A tyrosine on a strand of the Mth938-like domain-containing protein from Clostridia marked the site targeted here. Beside it lay an arginine and a phenylalanine, and a neighbouring helix added glutamines, an isoleucine and histidines. Nothing was measured in a lab: every structure was computed, and every effect was judged from the predicted interface.

The target sequence: MVREVRYCFWGKLNVGGSVYDRDVVLMGDEVAPWPREKSHVVSTRDLERVLQYRPELLIFGTGFGERMEVPEEVQRTLTARGISTLVLPTQQACIHYNHHLGRRKVAACLHLFC

The starting binder, a minibinder of 82 residues: SFLDMPNLSRKQLKELLKEIAKLVKKLIELAPQFAEELMKISFKIETEFINGEDVEVVSKKAIKFARSLIKKIKAEEAKKNN

Co-folded model of the target and the binder:
């Protein structure tokens, strides 16, 4: 069951009516915790689960302070696997995720804080 | 002020939405009980903007929301001063 984002704000995300208060990854009908080795820098190790999901498009939400960095090396790894990326402030990331639901195989890695 | 302008360009509307986000954050800090309502309204207007809905229609909604936020912020600030 594909679930859209109902709203997203500082430290709070509503997906399909369920409320989450930590960083998450959205993969089809799954909402999973998304811990990272470093709080504001994404590594390839942080993406193991979402890479197994094999999205056509992976959207990163960089937080409401836009502090989360997606290094160029990580983006090159995604490109090498044929995965398109969008790196956006988290509210915009959620809106773009909703737009692509039902149109492409989309996943989102969302930072809900700074 | 964008609130006094009769017609906003898409670029001006984008700037108004940034100011609205600041107002929403401030009002949630003053009155957390409004948080979910404000987040839903903000998200809907932002979605309409990103989806390319009519700039004039989205602008009217955004201006109305911004005026409501300013009024509510002033009311909440007045309560804290008494």
């Amino acid at each position: 069951m594909v679930r859209e984002v109902r709203y997203c704000f500082w430290g709070k995300l509503n997906v399909g009516g369920s409320v989450y208060d930590r960083d998450v990854v959205l993969m089809g009908d799954e909402v999973a915790p998304w811990p990272r080795e470093k709080s504001h820098v994404v590594s390839t190790r942080d993406l193991e689960r979402v890479l197994q999901y094999r999205p056509e498009l992976l959207i990163f939400g960089t937080g409401f302070g836009e502090r989360m960095e997606v290094p160029e090396e990580v983006q090159r790894t995604l490109t090498a696997r044929g995965i398109s990326t969008l790196v956006l402030p988290t509210q915009q990331a959620c809106i773009h995720y909703n737009h692509h639901l039902g149109r492409r195989k989309v996943a989102a890695c969302l930072h809900l804080f700074c | 002020s964008f609130l006094d302008m009769p017609n906003l360009s898409r670029k001006q509307l984008k700037e108004l939405l940034k100011e609205i986000a600041k107002l929403v954050k401030k009002l949630i800090e003053l009155a957390p009980q409004f948080a979910e309502e404000l987040m839903k309204i903000s998200f809907k207007i932002e979605t309409e903007f990103i989806n390319g809905e009519d700039v004039e229609v989205v602008s009217k909604k955004a201006i109305k929301f911004a005026r409501s936020l300013i009024k509510k912020i002033k009311a909440e600030e007045a309560k804290k001063n008494n």

The binder's first helix met target Phe9 through Val24, Lys25 and Ile28, while its second helix ran from target Tyr7 to target Ile95. Each trial swapped one or two binder residues in the template, the best design up to that point.

Trial 1 made the swap p.Phe43Tyr on the second helix, where the phenylalanine lay against target Val5, Arg6, Tyr7, Gln91, Cys94 and Ile95. Predicted binding was reduced. The variant could not be placed reliably on the target, perhaps because the added hydroxyl was hard to accommodate between strand and helix.

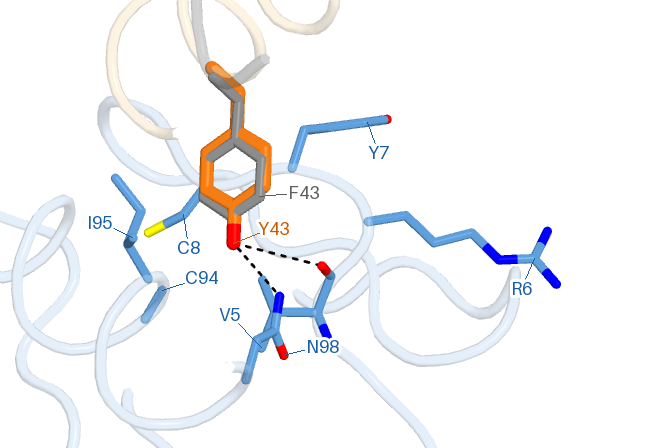
The swap p.Phe43Tyr near target Val5, Tyr7 and Ile95, with the old side chain gray, the new one orange and target residues blue. The close-ups each come from a single predicted structure, whose polar contacts are dashed; the text counts only contacts that most of the models share.

In trial 2, p.Phe43Trp put a larger ring system into that same pocket. This swap was expected to hurt. Again the binding geometry was uncertain, and the indole may have been too bulky for the space.

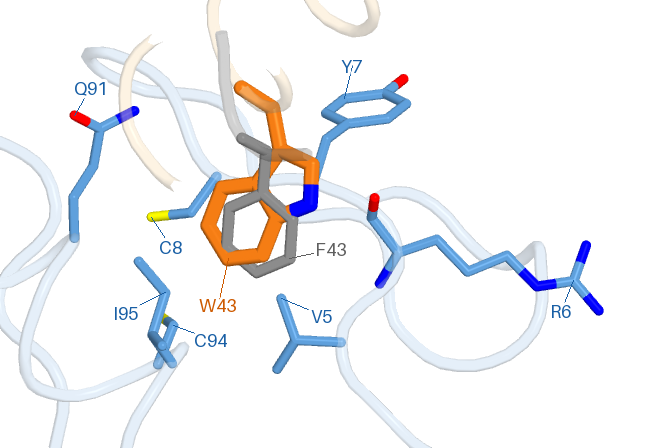
The swap p.Phe43Trp with target Tyr7, Cys94 and Ile95.

Trial 3 replaced the same ring with a smaller, branched side chain through p.Phe43Leu. The variant came out far behind in the prediction, with no dependable placement. Leucine is hydrophobic too, so the pocket probably required a particular shape as well as a nonpolar surface.

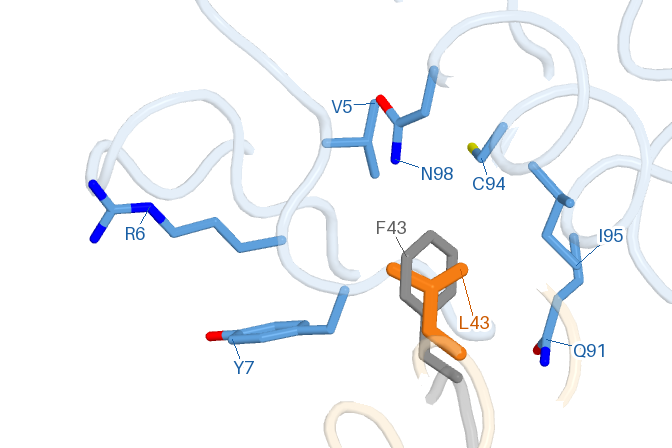
The swap p.Phe43Leu with target Val5, Tyr7 and Ile95.

Trial 4 turned to p.Glu36Phe on the second helix, where the glutamate both rested against target Tyr7 and hydrogen-bonded to it. The variant was expected to be a weaker binder. Phe36 touched target Tyr7 and Phe9, but the hydrogen bond was gone, binder Met39 and Lys40 left Tyr7, and binder Val24 left Phe9. New contacts with target Gln91 and His99 apparently did not compensate.

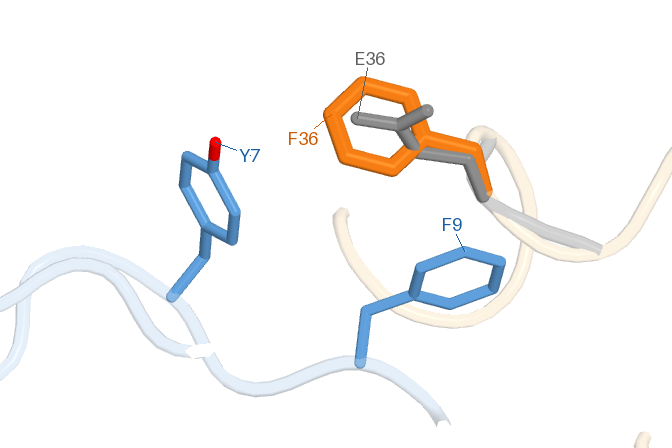
The swap p.Glu36Phe with target Tyr7 and Phe9, the old binder laid onto the new pose.

Trial 5 exchanged that Tyr7-bonded glutamate for an aliphatic residue with p.Glu36Leu. Predicted binding was reduced. Leu36 still lay against target Tyr7, and binder Ser42 gained a hydrogen bond to target Gln91. Neither leucine nor phenylalanine has a side chain that can accept a conventional hydrogen bond, which likely explained both results.

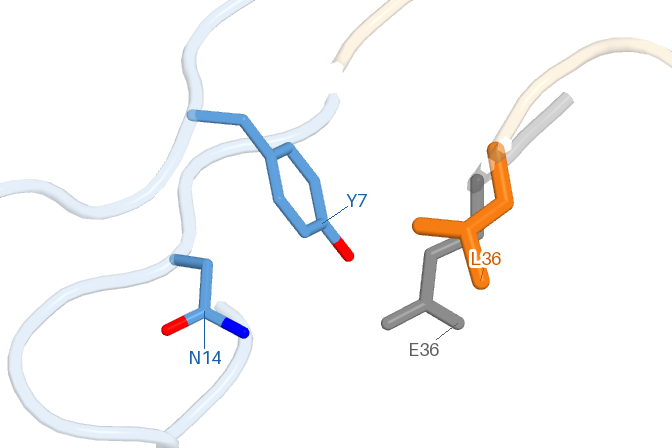
The swap p.Glu36Leu with target Tyr7 and Asn14.

Trial 6 combined p.Ile28Met and p.Met39Val. The isoleucine, on the first helix, had touched target Phe9, and the methionine, on the second, had spanned target Tyr7, Phe9 and Lys12. The pair came out behind in the prediction. Met28 only grazed Phe9, Val39 reached Phe9 alone, and binder Val24 and Ile50 lost contact with target Phe9 and Gln92, respectively. Looser packing was a plausible cause, though the swaps could not be judged separately.

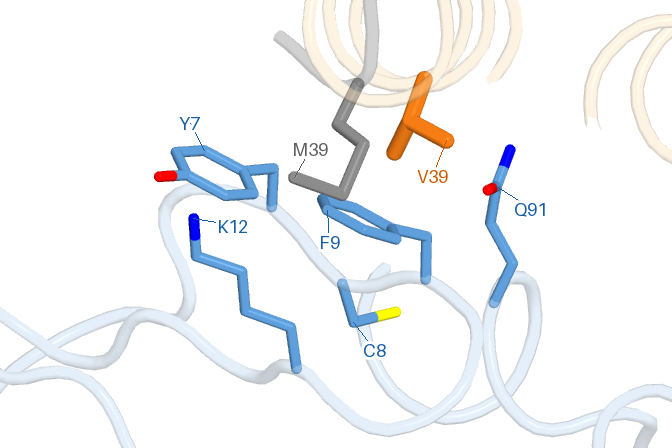
The swap p.Met39Val with target Tyr7, Phe9 and Lys12.

In trial 7, p.Met39Pro and p.Phe43Asp replaced both the methionine over target Tyr7 and Phe9 and the ring in the pocket. Predicted binding was sharply reduced, and no trustworthy arrangement emerged. Proline disrupts helices and aspartate is costly to bury, so either could have been responsible.

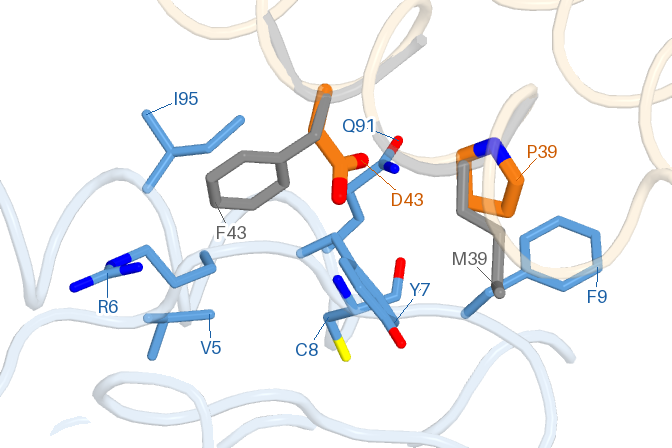
The swaps p.Met39Pro and p.Phe43Asp near target Tyr7, Phe9 and Ile95, the variant laid onto the earlier design's pose.

Trial 8 reversed a charge with p.Lys40Glu, at a second-helix lysine that leaned on target Tyr7. Predicted binding was improved, and the variant became the template. Glu40 kept the same contact, so packing did not explain the gain. Removing a positive charge near target Arg6 may have relieved repulsion.

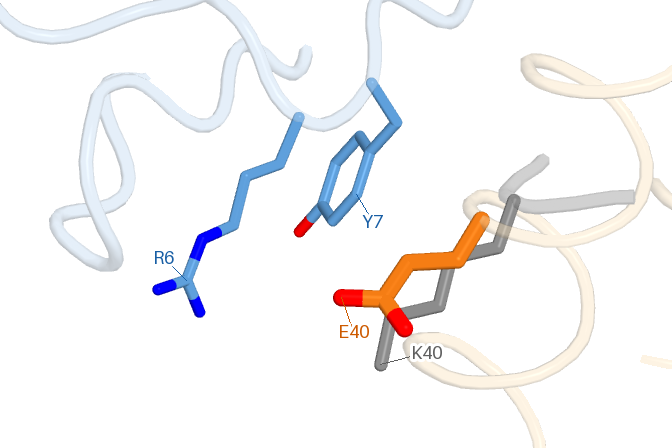
The swap p.Lys40Glu with target Arg6 and Tyr7.

Trial 9 paired p.Glu36Ile with p.Phe43Arg, replacing the hydrogen-bond partner of target Tyr7 and the pocket ring, which now also touched target Cys8. The variant was expected to be a much weaker binder. Its position on the target was unresolved. Both the missing acceptor and a positive charge beside target Arg6 could have contributed.

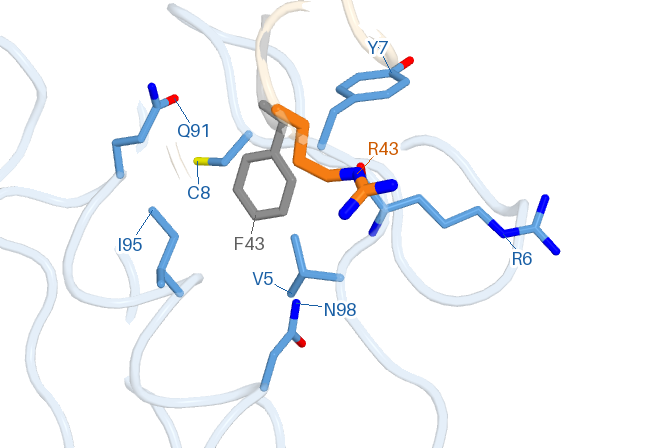
The swap p.Phe43Arg near target Arg6, Tyr7 and Ile95, the variant laid onto the earlier design's pose.

Trial 10 introduced p.Asn51Leu further along the second helix, where the asparagine only brushed target Ile95. The swap was expected to help and was carried into the template. Leu51 settled against target Ile95 and His99, although binder Glu40 slipped off target Tyr7. A medium-sized hydrophobic side chain probably covered this part of the target helix better than a short polar one.

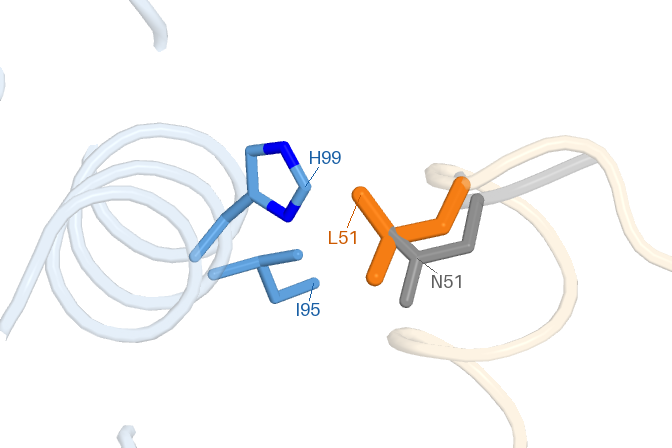
The swap p.Asn51Leu with target Ile95 and His99.

Trial 11 enlarged neighbouring residues with p.Thr47Leu and p.Leu51Phe. Both old side chains had touched target Ile95, and the leucine also met target His99. This combination came out far behind in the prediction. The new residues kept the same partners, and binder Lys25 gained contact with target Trp10, so the contacts offered no explanation. Crowding around Ile95 was possible, but neither swap was tested alone.

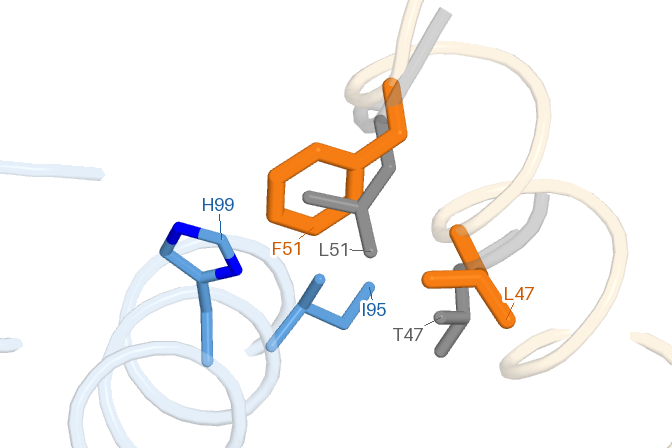
The swaps p.Thr47Leu and p.Leu51Phe with target Ile95 and His99.

Trial 12 brought together p.Ser42Gln and p.Ile50Trp on the second helix. The serine had no consistent partner, while the isoleucine lay against target Gln92, Ile95 and His96. The variant was expected to be a stronger binder, and both swaps entered the template. Gln42 reached target Phe9, Trp50 covered Gln92 and Ile95 without holding His96, and binder Glu40 returned to target Tyr7. The longer reach of glutamine, the broad face of tryptophan, or both may have helped.

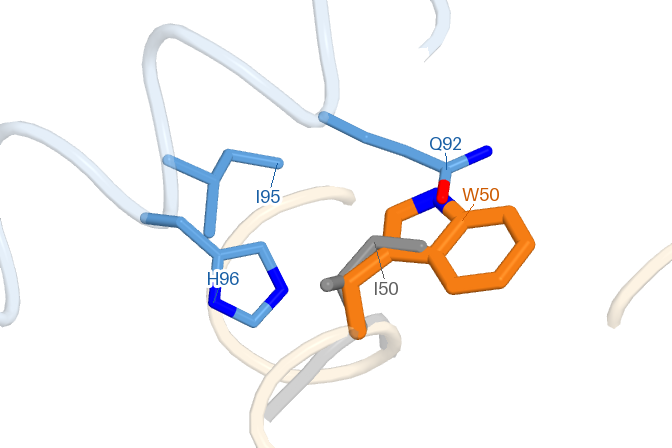
The swap p.Ile50Trp with target Gln92, Ile95 and His96.

Trial 13 revisited p.Phe43Trp in this template, where the ring still sat between the target's Val5 to Cys8 stretch and its Gln91, Cys94 and Ile95. Predicted binding was greatly reduced. Trp43 kept those partners and added target Phe9, and new contacts formed with target Arg6 and Asn14. However, binder Val24 and Ile28 lost Phe9, and binder Glu46 lost Gln91. The larger ring seemed to gain local contact by displacing other parts of the binder.

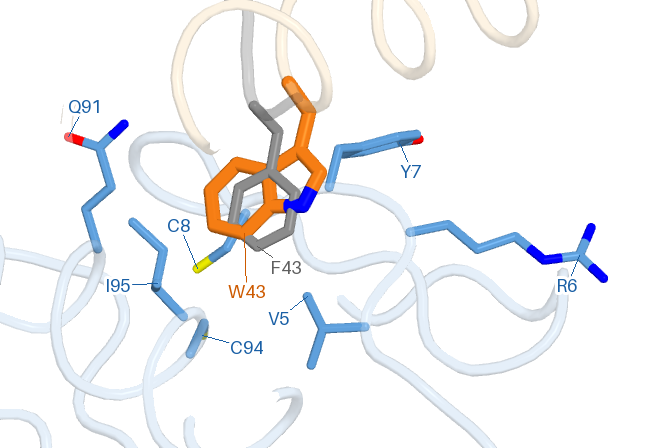
The swap p.Phe43Trp with target Tyr7, Cys8, Gln91 and Ile95.

Trial 14 tested p.Glu40Phe, at a glutamate that by now formed a salt bridge with target Arg6 and touched target Tyr7. Predicted binding was essentially unchanged, so the template stayed. Phe40 lay against Arg6 instead, and binder Gln42 hydrogen-bonded to target Gln91. The salt bridge thus appeared replaceable, consistent with the earlier gain coming from removal of the lysine's charge.

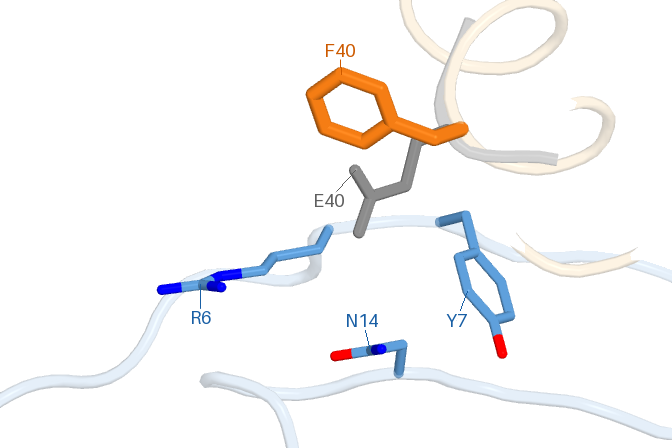
The swap p.Glu40Phe with target Arg6, Tyr7 and Asn14.

In trial 15, p.Leu51Trp replaced the leucine resting on target Ile95 and His99. The swap was expected to hurt. Trp51 added target His96, and binder Trp50 both touched and hydrogen-bonded to that histidine, but distant binder Val24 lost target Phe9. The extra bulk may have shifted the binder, which would also fit the earlier pair containing Phe51.

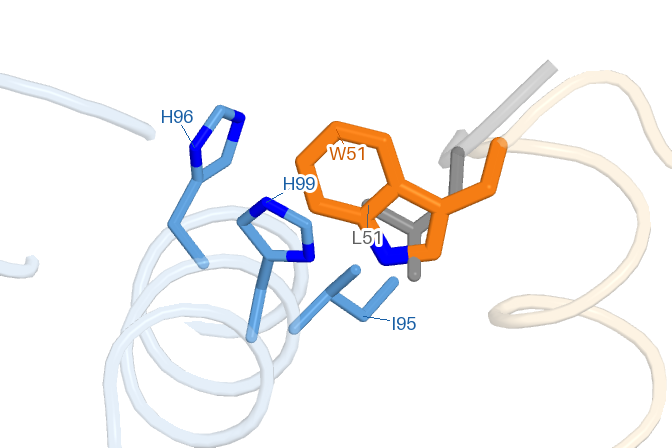
The swap p.Leu51Trp with target Ile95, His96 and His99.

Trial 16 made p.Trp50Ser, shrinking the side chain that covered target Gln92 and Ile95. The variant came out behind in the prediction. Ser50 hydrogen-bonded to Gln92 and still touched Ile95, but an exposed hydrogen bond was probably worth less than the lost surface. This supported a large residue here without showing that tryptophan alone beat the original isoleucine.

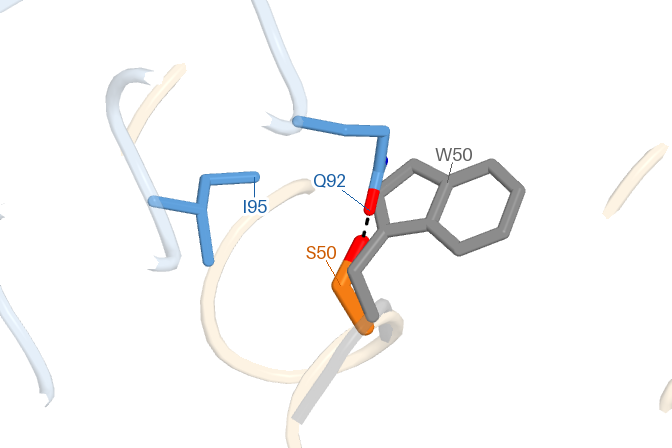
The swap p.Trp50Ser with target Gln92 and Ile95.

Trial 17 joined p.Lys25Leu, at a first-helix lysine now only skimming target Phe9, with p.Phe43Ile in the pocket between target Tyr7 and Ile95. Predicted binding fell steeply, and the variant found no reliable position. The earlier swaps at 43 made loss of the ring the likelier cause, though the effect of Leu25 remained unknown.

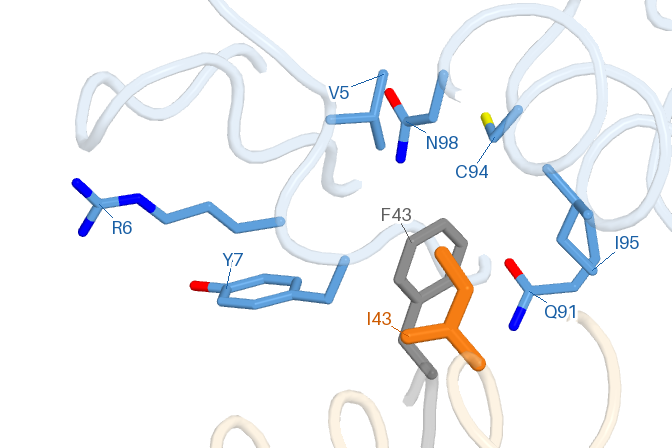
The swap p.Phe43Ile with target Val5, Tyr7 and Ile95.

Trial 18 repeated p.Glu36Leu in the current template, whose glutamate still touched and hydrogen-bonded to target Tyr7. The variant was expected to be a weaker binder. Leu36 kept the packing without the bond, and a new hydrogen bond from binder Gln42 to target Gln91 did not appear to make up for it. The preference for glutamate therefore held in both templates.

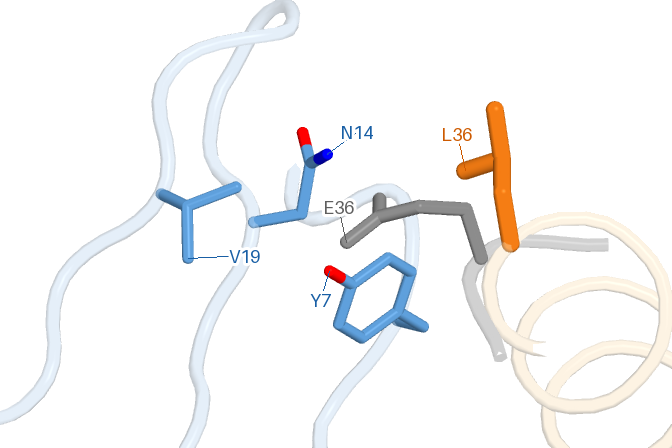
The swap p.Glu36Leu with target Tyr7, Asn14 and Val19.

Trial 19 applied p.Glu46Ala to a second-helix residue lying against target Gln91. Predicted binding stayed about level, and the swap was not kept. Ala46 made only glancing contact with target Gln91 and Ile95. Binder Glu36 and Gln42 gained hydrogen bonds to target Asn14 and Gln91, respectively, while binder Lys25 took over from Ile28 on target Phe9. The glutamate probably contributed little that its neighbours could not supply.

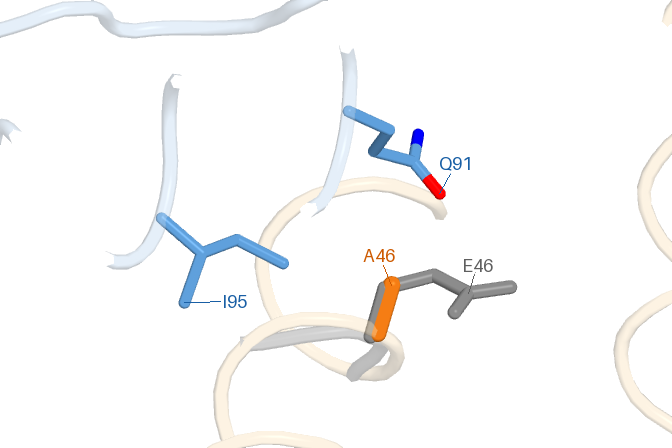
The swap p.Glu46Ala with target Gln91 and Ile95.

The best design overall was the template from trial 12, carrying p.Lys40Glu, p.Ser42Gln, p.Ile50Trp and p.Asn51Leu. It came out far ahead of the starting binder in the prediction, and its interface was modelled with confidence.

Its sequence: SFLDMPNLSRKQLKELLKEIAKLVKKLIELAPQFAEELMEIQFKIETEFWLGEDVEVVSKKAIKFARSLIKKIKAEEAKKNN

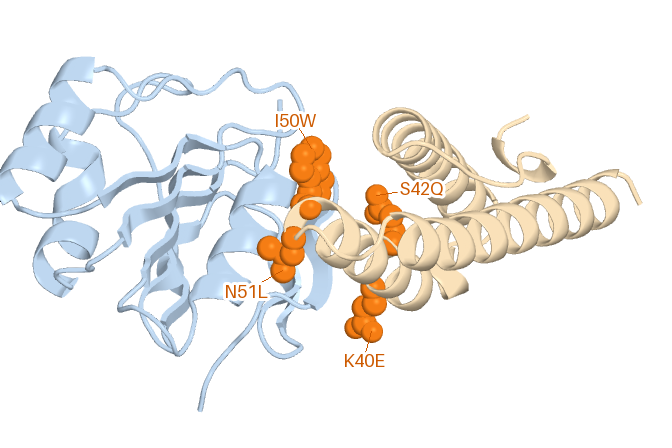
The whole final complex, with the target pale blue, the binder pale orange and the side chains that differ from the start as orange spheres.

Above all, the predictions favored phenylalanine at binder position 43, between the target's Val5 to Cys8 stretch and its helix at Gln91, Cys94 and Ile95. Tyrosine, tryptophan and leucine each fell behind there, as did every pair that removed the ring. Along the target strand, they favored hydrogen-bonding Glu36 over a hydrophobic residue against Tyr7, and glutamate over lysine at 40 near Arg6, with phenylalanine about as good. Binder Val24, Ile28, Met39 and Gln42 surrounded target Phe9, and several variants that loosened this cluster had reduced predicted binding.

On the target helix, the predictions favored a large side chain at binder position 50 over Gln92 and Ile95, and a medium-sized hydrophobic one such as leucine at 51 over Ile95 and His99. Binder position 46 tolerated alanine. The changes to avoid were reshaping the ring at 43, giving up the hydrogen bond at 36, keeping a positive charge at 40, and adding bulk at 51, alone or together with 47.